Researcher: The target is a four helix bundle protein from Bacteroidales.

Target sequence: MSTITNFEDLDIWKEARELCKDVRDLIYKNDQFSKDFALRDQLNRSVGSVMDNIAEGFGRGGNKEFMNFLSYSMGSCFEAKSQIYRAFDFQYITPTEKDSMIKKIEILSFKIVAFMKYLRSSNIRGPKYKTHNPDK

Starting binder: MEEFRVKAFKNPNGSFVLFIEDDDGLLMQKFIDKSDPSLEEVFKKLVEKGISPEDAKKILKDIFSNDSDEIEIIIR

The two are predicted to dock like this:
């Protein structure tokens, strides 16, 4: 029976990683999108921040710190969602591509909220790498 | 006697995230879409912990039928 001890094992991190890949593919699928440097870079930064804040929060080793960084990931989810609407309005992506990306972001944001609720309710100091000191 | 806990956090559309933990930490996290029966992995984890297949089905049914948006089941 193995405890989750690496951020790579977190479902929310794995899904944020896939979101980053999907965004990259979406941008470079459309030449105009890939050349809108302002929106392109904003969107990459937003989804990258979702992924990176999950990893950083896990690495800091405390439930309060983890919850704080998860709230930053939530903010970045909403930024990415807003930027997907802009990409659609600029006609860089189809209605189907917009709806698919929005759904992925919404599911990820729900998973992050659920994880924050889990951390708040946990008698164990949440999913972090095991050390012999911090929670004893 | 060892305990483990199943915690579920539901959203209004009926989907939920399920967490399985013991005294040492988090063992599993899984998103469950009510329209997508991806319960097999959760079921296998419960059986691996020594829960009978019959009881594992009952636990999952109880989570689905419970109106609370936060659910905890303690297993010994």
């Amino acid at each position: 029976m193995s405890t989750i001890t690496n951020f790579e094992d977190l479902d929310i991190w794995k899904e944020a990683r896939e979101l980053c890949k999907d965004v990259r593919d979406l941008i470079y699928k459309n030449d105009q999108f890939s050349k809108d440097f302002a929106l392109r870079d904003q969107l990459n930064r937003s989804v990258g921040s979702v992924m990176d804040n999950i990893a950083e929060g896990f690495g800091r080793g405390g439930n309060k710190e983890f919850m704080n960084f998860l709230s930053y990931s939530m903010g970045s989810c909403f930024e990415a969602k807003s930027q997907i609407y802009r990409a659609f309005d600029f006609q860089y992506i189809t209605p189907t591509e917009k709806d698919s990306m929005i759904k992925k972001i919404e599911i990820l944001s729900f998973k992050i909220v659920a994880f924050m609720k889990y951390l708040r309710s946990s008698n164990i100091r949440g999913p972090k790498y095991k050390t012999h000191n911090p929670d004893k | 006697m060892e305990e483990f806990r199943v915690k579920a956090f539901k959203n209004p559309n009926g989907s939920f995230v399920l967490f399985i933990e013991d005294d040492d930490g988090l063992l599993m996290q899984k998103f469950i879409d009510k329209s997508d029966p991806s319960l097999e992995e959760v079921f296998k984890k419960l059986v691996e912990k020594g829960i009978s297949p019959e009881d594992a089905k009952k636990i999952l049914k109880d989570i689905f039928s419970n109106d609370s948006d936060e659910i905890e089941i303690i297993i010994r």

Modeller: All structures and binding changes here come from a model's predictions for each variant, not from measurement.

Researcher: The first step makes two binder mutations, D23E and L26R. Asp23 has no steady contact, while Leu26, in a loop, packs against target Ile4, Phe115 and Tyr118 and forms a backbone hydrogen bond with Ile4. Is binding preserved, improved or reduced?

Modeller: Sharply reduced, in the prediction. Glu23 makes no steady contact, and Arg26 only grazes target Ser2. A charge probably suits that hydrophobic patch poorly, though the two mutations are not separated here.

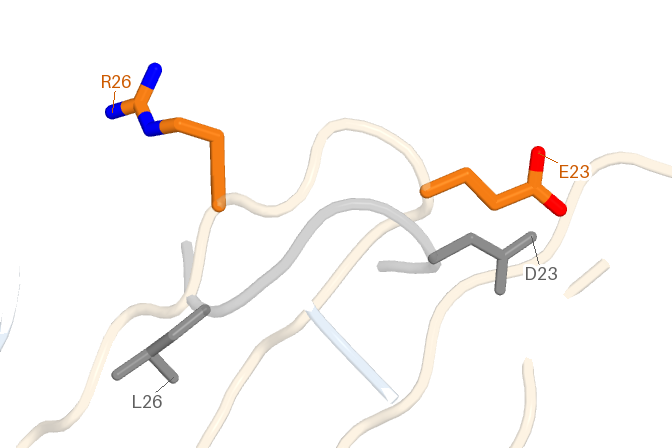
L26R and D23E, old binder overlaid on the new pose, with old side chains gray, new ones orange and no target residue (blue in other close-ups) near enough to draw. Throughout, dashed lines are the polar contacts of just the one model drawn; the discussion ignores those that don't recur across predictions.

Researcher: Binder Met28, on strand 3, only brushes target Ile4. Does binding survive M28L intact?

Modeller: Yes, predicted binding is about the same. Leu28 has no steady contact, so this side chain seems peripheral. The starting binder remains the current lead.

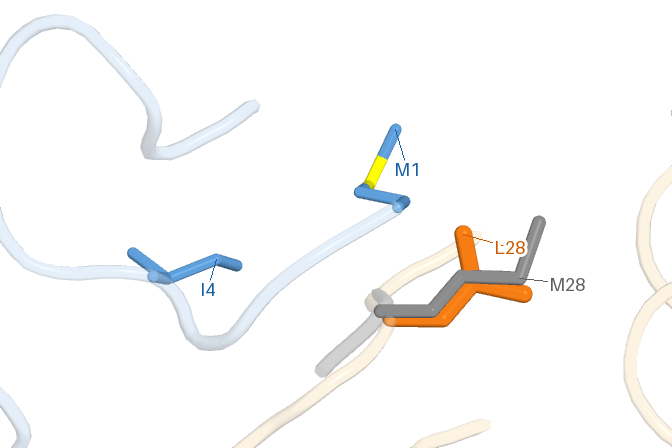
M28L with target Met1 and Ile4.

Researcher: Binder Lys7, on strand 1, lies against target Tyr118, and Leu27, on strand 3, against target Met1. What would you anticipate from K7F with L27V?

Modeller: A predicted improvement, making this the current lead. The pose shifts, Phe7 packs on target Tyr118 and Ser121, and Val27 skims the target's first three residues. Binder Glu70 gains a salt bridge to target Lys117, and binder Gln29 a hydrogen bond to the backbone of target Asp11. An aromatic ring plausibly suits Tyr118, but either mutation could be responsible.

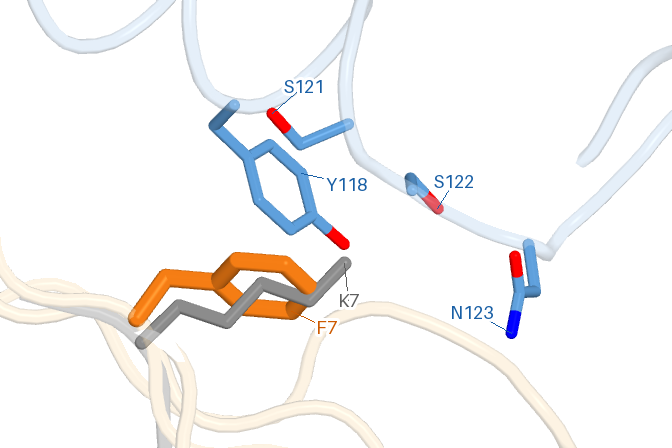
K7F with target Tyr118, Ser121, Ser122 and Asn123.

Researcher: Binder Phe9, also on strand 1, rests on target Ala114, Lys117 and Tyr118. Does F9Y help or hurt?

Modeller: Neither, by the prediction, so it is not kept. Tyr9 touches the same three residues, and its hydroxyl apparently adds little.

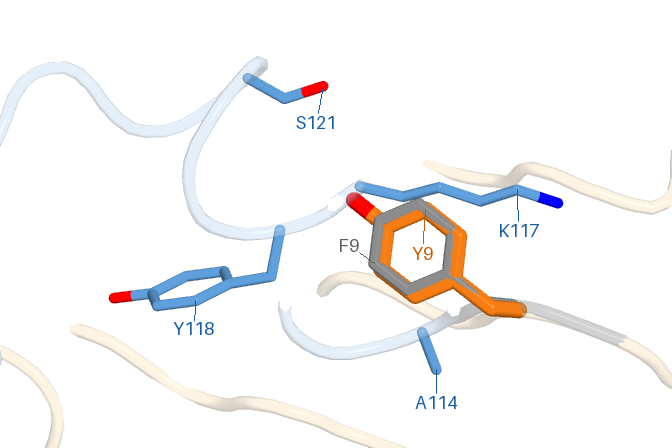
F9Y with target Ala114, Lys117, Tyr118 and Ser121.

Researcher: Binder Ile51 sits in a loop with no steady target contact. Does I51V make a better or a worse binder?

Modeller: A better one, as modelled, and it becomes the current lead. Val51 has no steady contact either, although binder Glu21 now reaches target Ser122. The contacts do not really explain the gain.

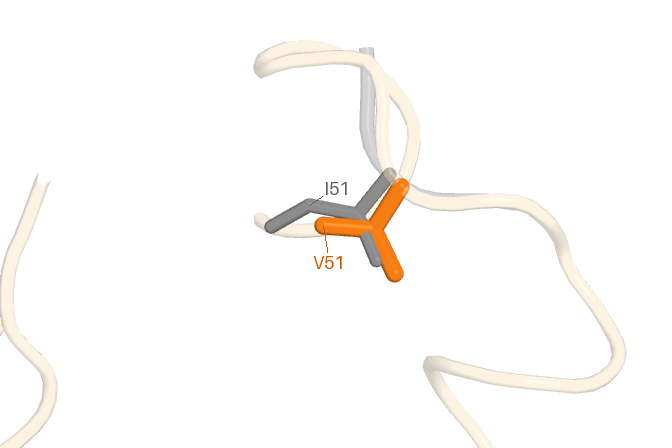
I51V, old binder overlaid on the new pose, with no target residue near enough to draw.

Researcher: Binder Glu21, on strand 2, hydrogen bonds to target Tyr118 and packs on it and Ser122. Glu70, on strand 4, pairs with target Lys117. Does E21F with E70D impair binding?

Modeller: Yes, predicted binding is severely impaired, and the model finds no reliable placement for the binder. Phenylalanine cannot keep the side-chain hydrogen bond, which may matter, but the shorter acid at 70 could contribute.

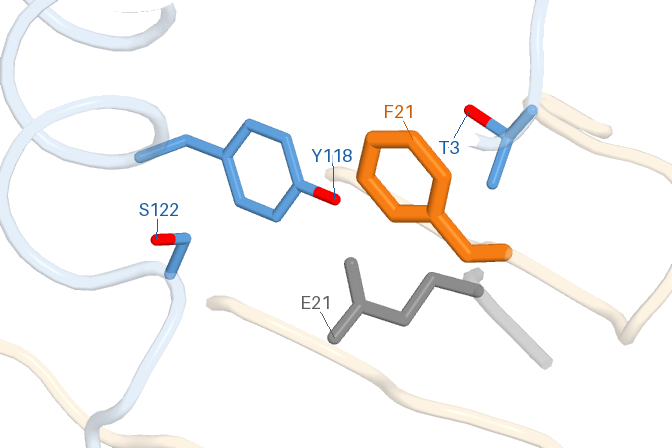
E21F with target Thr3, Tyr118 and Ser122.

Researcher: Binder Phe31, on strand 3, covers target Ile107, Phe110 and Lys111. With F31N and again E70D, beside target Lys117, is binding preserved, improved or reduced?

Modeller: Reduced, the model predicts. The pose shifts and Asn31 touches only Lys111, while Asp70 keeps the salt bridge. That points to lost hydrophobic cover, without isolating it.

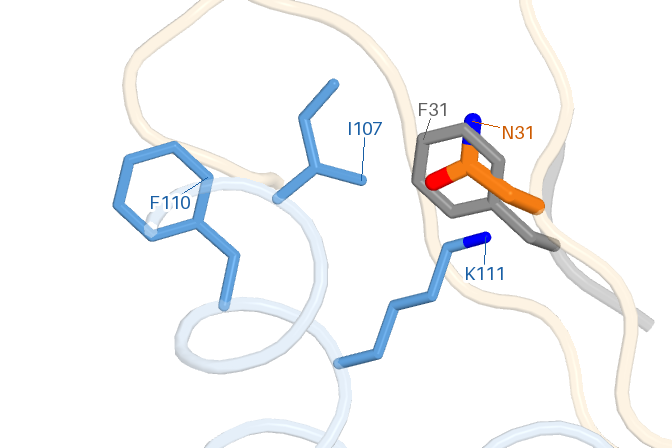
F31N with target Ile107, Phe110 and Lys111.

Researcher: Binder Asn11, on strand 1, leans on target Phe110, and Lys49, in the helix, has no steady contact. Does binding survive N11D with K49M?

Modeller: Yes, it is predicted to hold about level. The binder's new Asp11, similar in shape to asparagine, still meets Phe110, and Met49 stays clear of the target. Neither is carried forward.

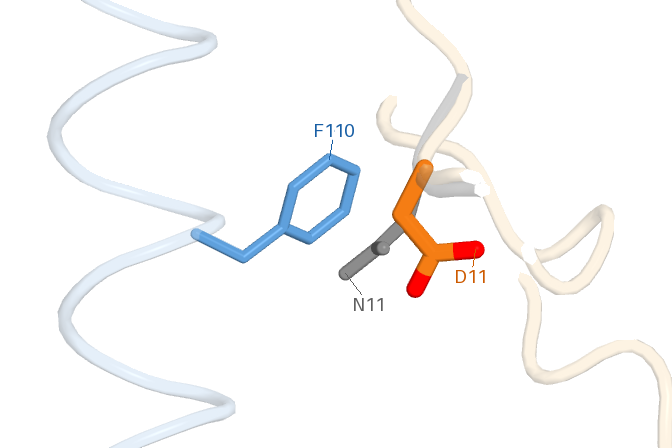
N11D with target Phe110, old binder overlaid on the new pose.

Researcher: Binder Glu72, on strand 4, just grazes target Ile124. What would you expect from E72Y?

Modeller: A decline in predicted binding. Tyr72 hydrogen bonds to target Asn123, but binder Glu21 loses target Ser122 and binder Gln29 loses target Ile4. Perhaps the acid better suits the target's lysine- and arginine-rich tail.

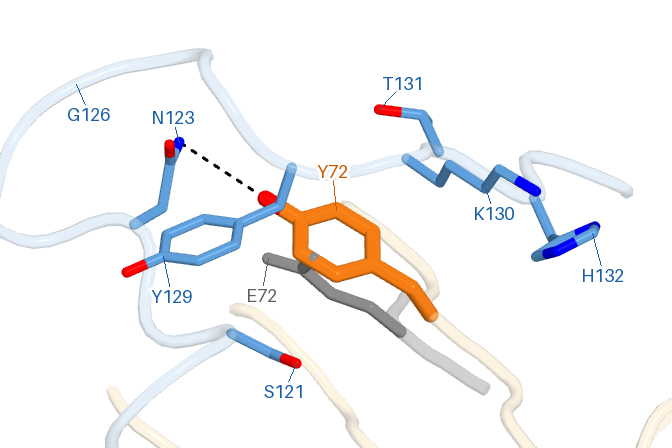
E72Y with target Ser121, Asn123, Gly126 and Tyr129 through His132.

Researcher: Binder Phe19, on strand 2, sits on target Ala114, Phe115 and Tyr118. Does F19N help or hurt?

Modeller: It hurts badly in the prediction. Asn19 retains only Tyr118, and neighbouring contacts rearrange. A small polar side chain probably cannot fill this hydrophobic centre of the interface.

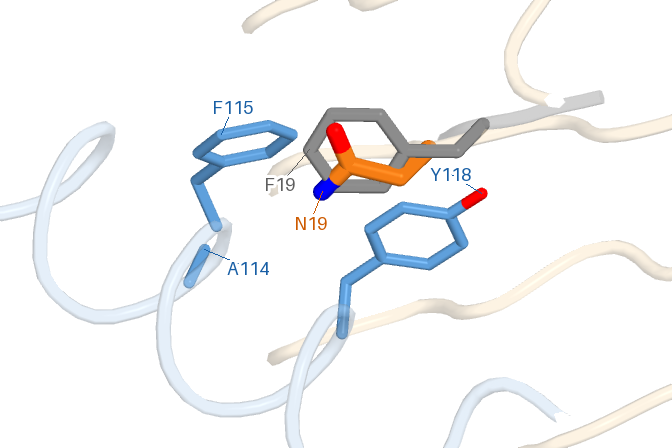
F19N with target Ala114, Phe115 and Tyr118.

Researcher: Binder Phe7 packs on target Tyr118 and Ser121, and Glu70 pairs with target Lys117. Do F7K and E70K give a better or a worse binder?

Modeller: A much worse one, as computed. The pose shifts. Lys7 keeps Tyr118 and hydrogen bonds to Ser121, but Lys70 loses the salt bridge and only brushes Ser121. Adding positive charges near target Lys117 and Arg120 is likely unfavorable, though I cannot divide the blame.

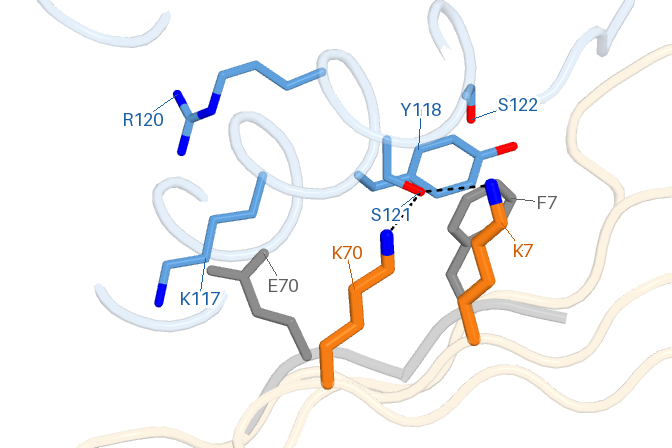
F7K and E70K with target Lys117, Tyr118, Arg120, Ser121 and Ser122.

Researcher: Binder Phe9 touches target Ala114, Lys117 and Tyr118, and Glu21 touches target Tyr118 and Ser122. Does F9Y with E21D impair binding?

Modeller: No, predicted binding improves, and this becomes the current lead. Tyr9 now covers target Phe110, Val113, Ala114 and Lys117, while Asp21 keeps the hydrogen bond to Tyr118. Binder Arg5 gains one to target Ser121, although binder Glu70 loses its bridge to Lys117. F9Y alone was neutral on an earlier lead, so the shorter acid or the combination may be what counts.

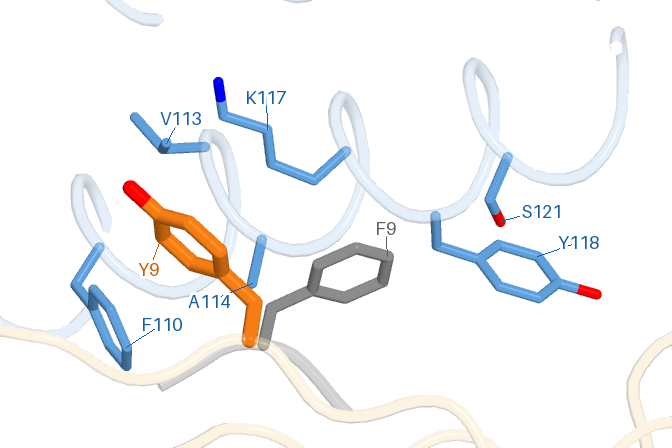
F9Y with target Phe110, Val113, Ala114, Lys117, Tyr118 and Ser121.

Researcher: Binder Phe7 now spans target Lys117, Tyr118 and Ser121, and Asn11 meets target Phe110. Is binding preserved, improved or reduced by F7H with N11L?

Modeller: Reduced, as modelled. Leu11 still touches Phe110, but His7 holds only Tyr118, and binder Arg5 loses its hydrogen bond to Ser121. The smaller, more polar ring may cover this surface less well, though N11L could share responsibility.

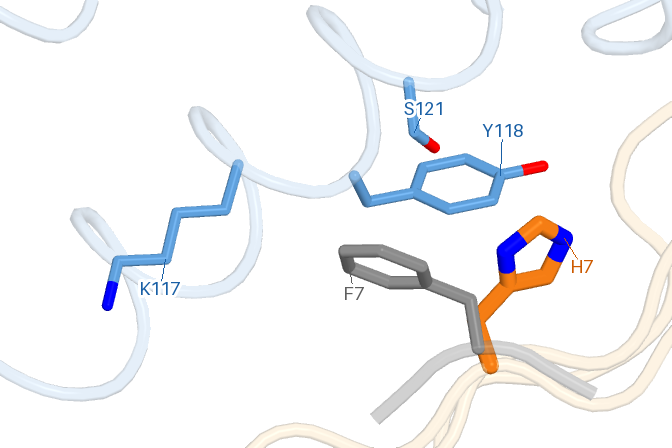
F7H with target Lys117, Tyr118 and Ser121.

Researcher: Binder Phe19 rests on target Ala114, Phe115 and Tyr118, and Glu70 now pairs with target Arg120. Does binding survive F19W with E70L intact?

Modeller: No, it is predicted to weaken greatly. Trp19 reaches the same residues, but binder Leu26 loses target Phe115 and its backbone bond to target Ile4. Leu70 cannot form a salt bridge. Crowding by the larger ring, the missing charge, or both could explain it.

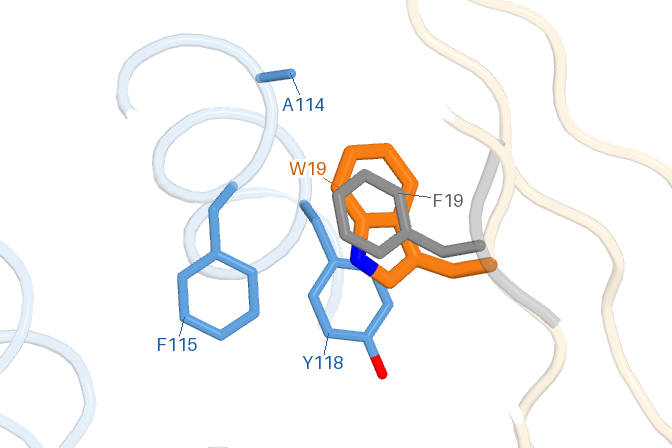
F19W with target Ala114, Phe115 and Tyr118.

Researcher: Binder Leu26 packs against target Ile4, Phe115 and Tyr118, with that backbone bond to Ile4. What would you anticipate from L26K alone?

Modeller: A steep predicted decline. The pose shifts and Lys26 has no steady contact. As with arginine earlier, a charged side chain seems unable to settle into this patch, and the backbone bond goes too.

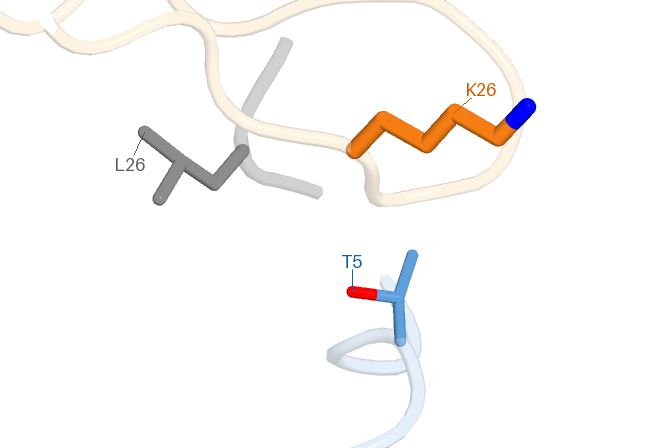
L26K with target Thr5, old binder overlaid on the new pose.

Researcher: In the binder's loops, Glu3 brushes target Arg125 and Asp23 has no steady contact. Does E3N with D23N help or hurt?

Modeller: It hurts predicted binding. Neither asparagine makes a steady contact, so direct contacts explain little. Removing two negative charges may weaken longer-range attraction to the target's basic tail.

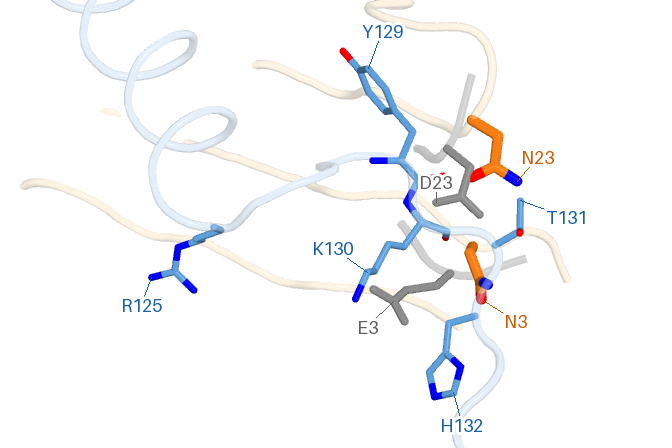
D23N and E3N with target Arg125 and Tyr129 through His132.

Researcher: Binder Asp24, in a loop, grazes target Thr3, and Met28 has no steady contact. Do D24E and M28L make a better or a worse binder?

Modeller: Neither; it stays comparable in the prediction and is not kept. Glu24 lightly touches target Thr3, Lys128 and Lys130, and Leu28 makes no steady contact. Both swaps preserve the chemistry, which probably explains the tolerance.

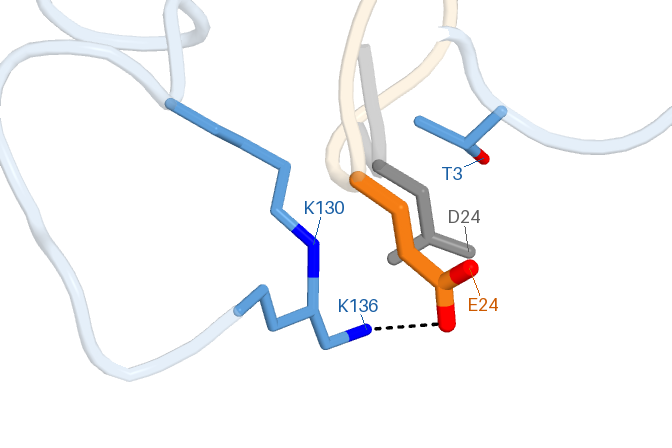
D24E with target Thr3, Lys130 and Lys136.

Researcher: Binder Phe31 now packs on target Phe110 and Lys111. Does F31S impair binding?

Modeller: Yes, predicted binding is impaired. Ser31 hydrogen bonds to Lys111 but leaves Phe110, and new salt bridges elsewhere do not compensate. Together with F31N, this suggests the position needs hydrophobic bulk.

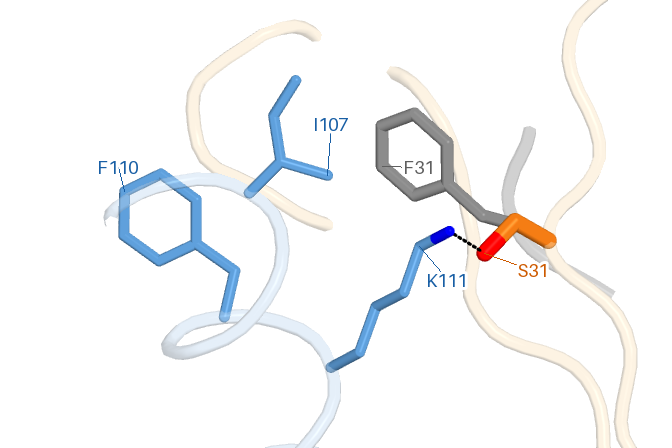
F31S with target Ile107, Phe110 and Lys111.

Researcher: Which design is best overall?

Modeller: The current lead, carrying K7F, F9Y, E21D, L27V and I51V. It has a confidently modelled interface and is predicted to bind far better than the start.

Its sequence is: MEEFRVFAYKNPNGSFVLFIDDDDGLVMQKFIDKSDPSLEEVFKKLVEKGVSPEDAKKILKDIFSNDSDEIEIIIR

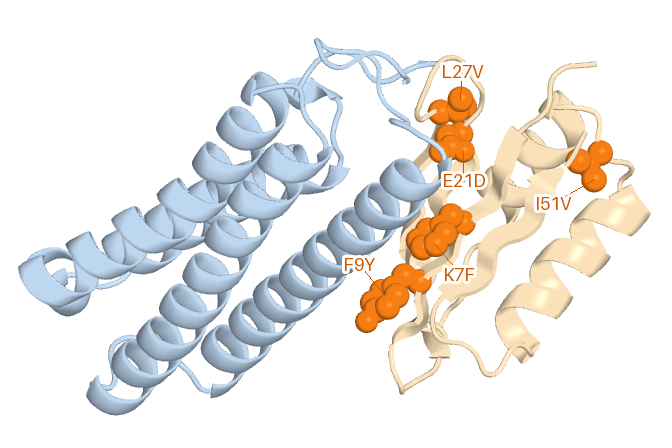
The final complex, target pale blue and binder pale orange, with side chains that differ from the start as orange spheres.

Researcher: What does this target want from a binder?

Modeller: The predictions favor a largely hydrophobic sheet laid along the target helix from Phe110 to Ser122. The clearest needs are binder Phe19 over target Ala114, Phe115 and Tyr118, binder Leu26 against target Ile4, Phe115 and Tyr118, and binder Phe31 on target Phe110 and Lys111. Aromatic rings at binder positions 7 and 9, with Val17, extend that cover.

Around this core, they favor an acid at binder position 21 to hydrogen bond with target Tyr118, and another at 70 near target Lys117 and Arg120, although those positions were only changed alongside others. Acids at binder positions 3, 23 and 72 also look worth keeping.

They disfavor small polar residues at 19 and 31, positive charge at 26, and possibly lysine at 70 or extra bulk at 19 and 21. At 31 and 72, a new hydrogen bond does not make up for what is lost.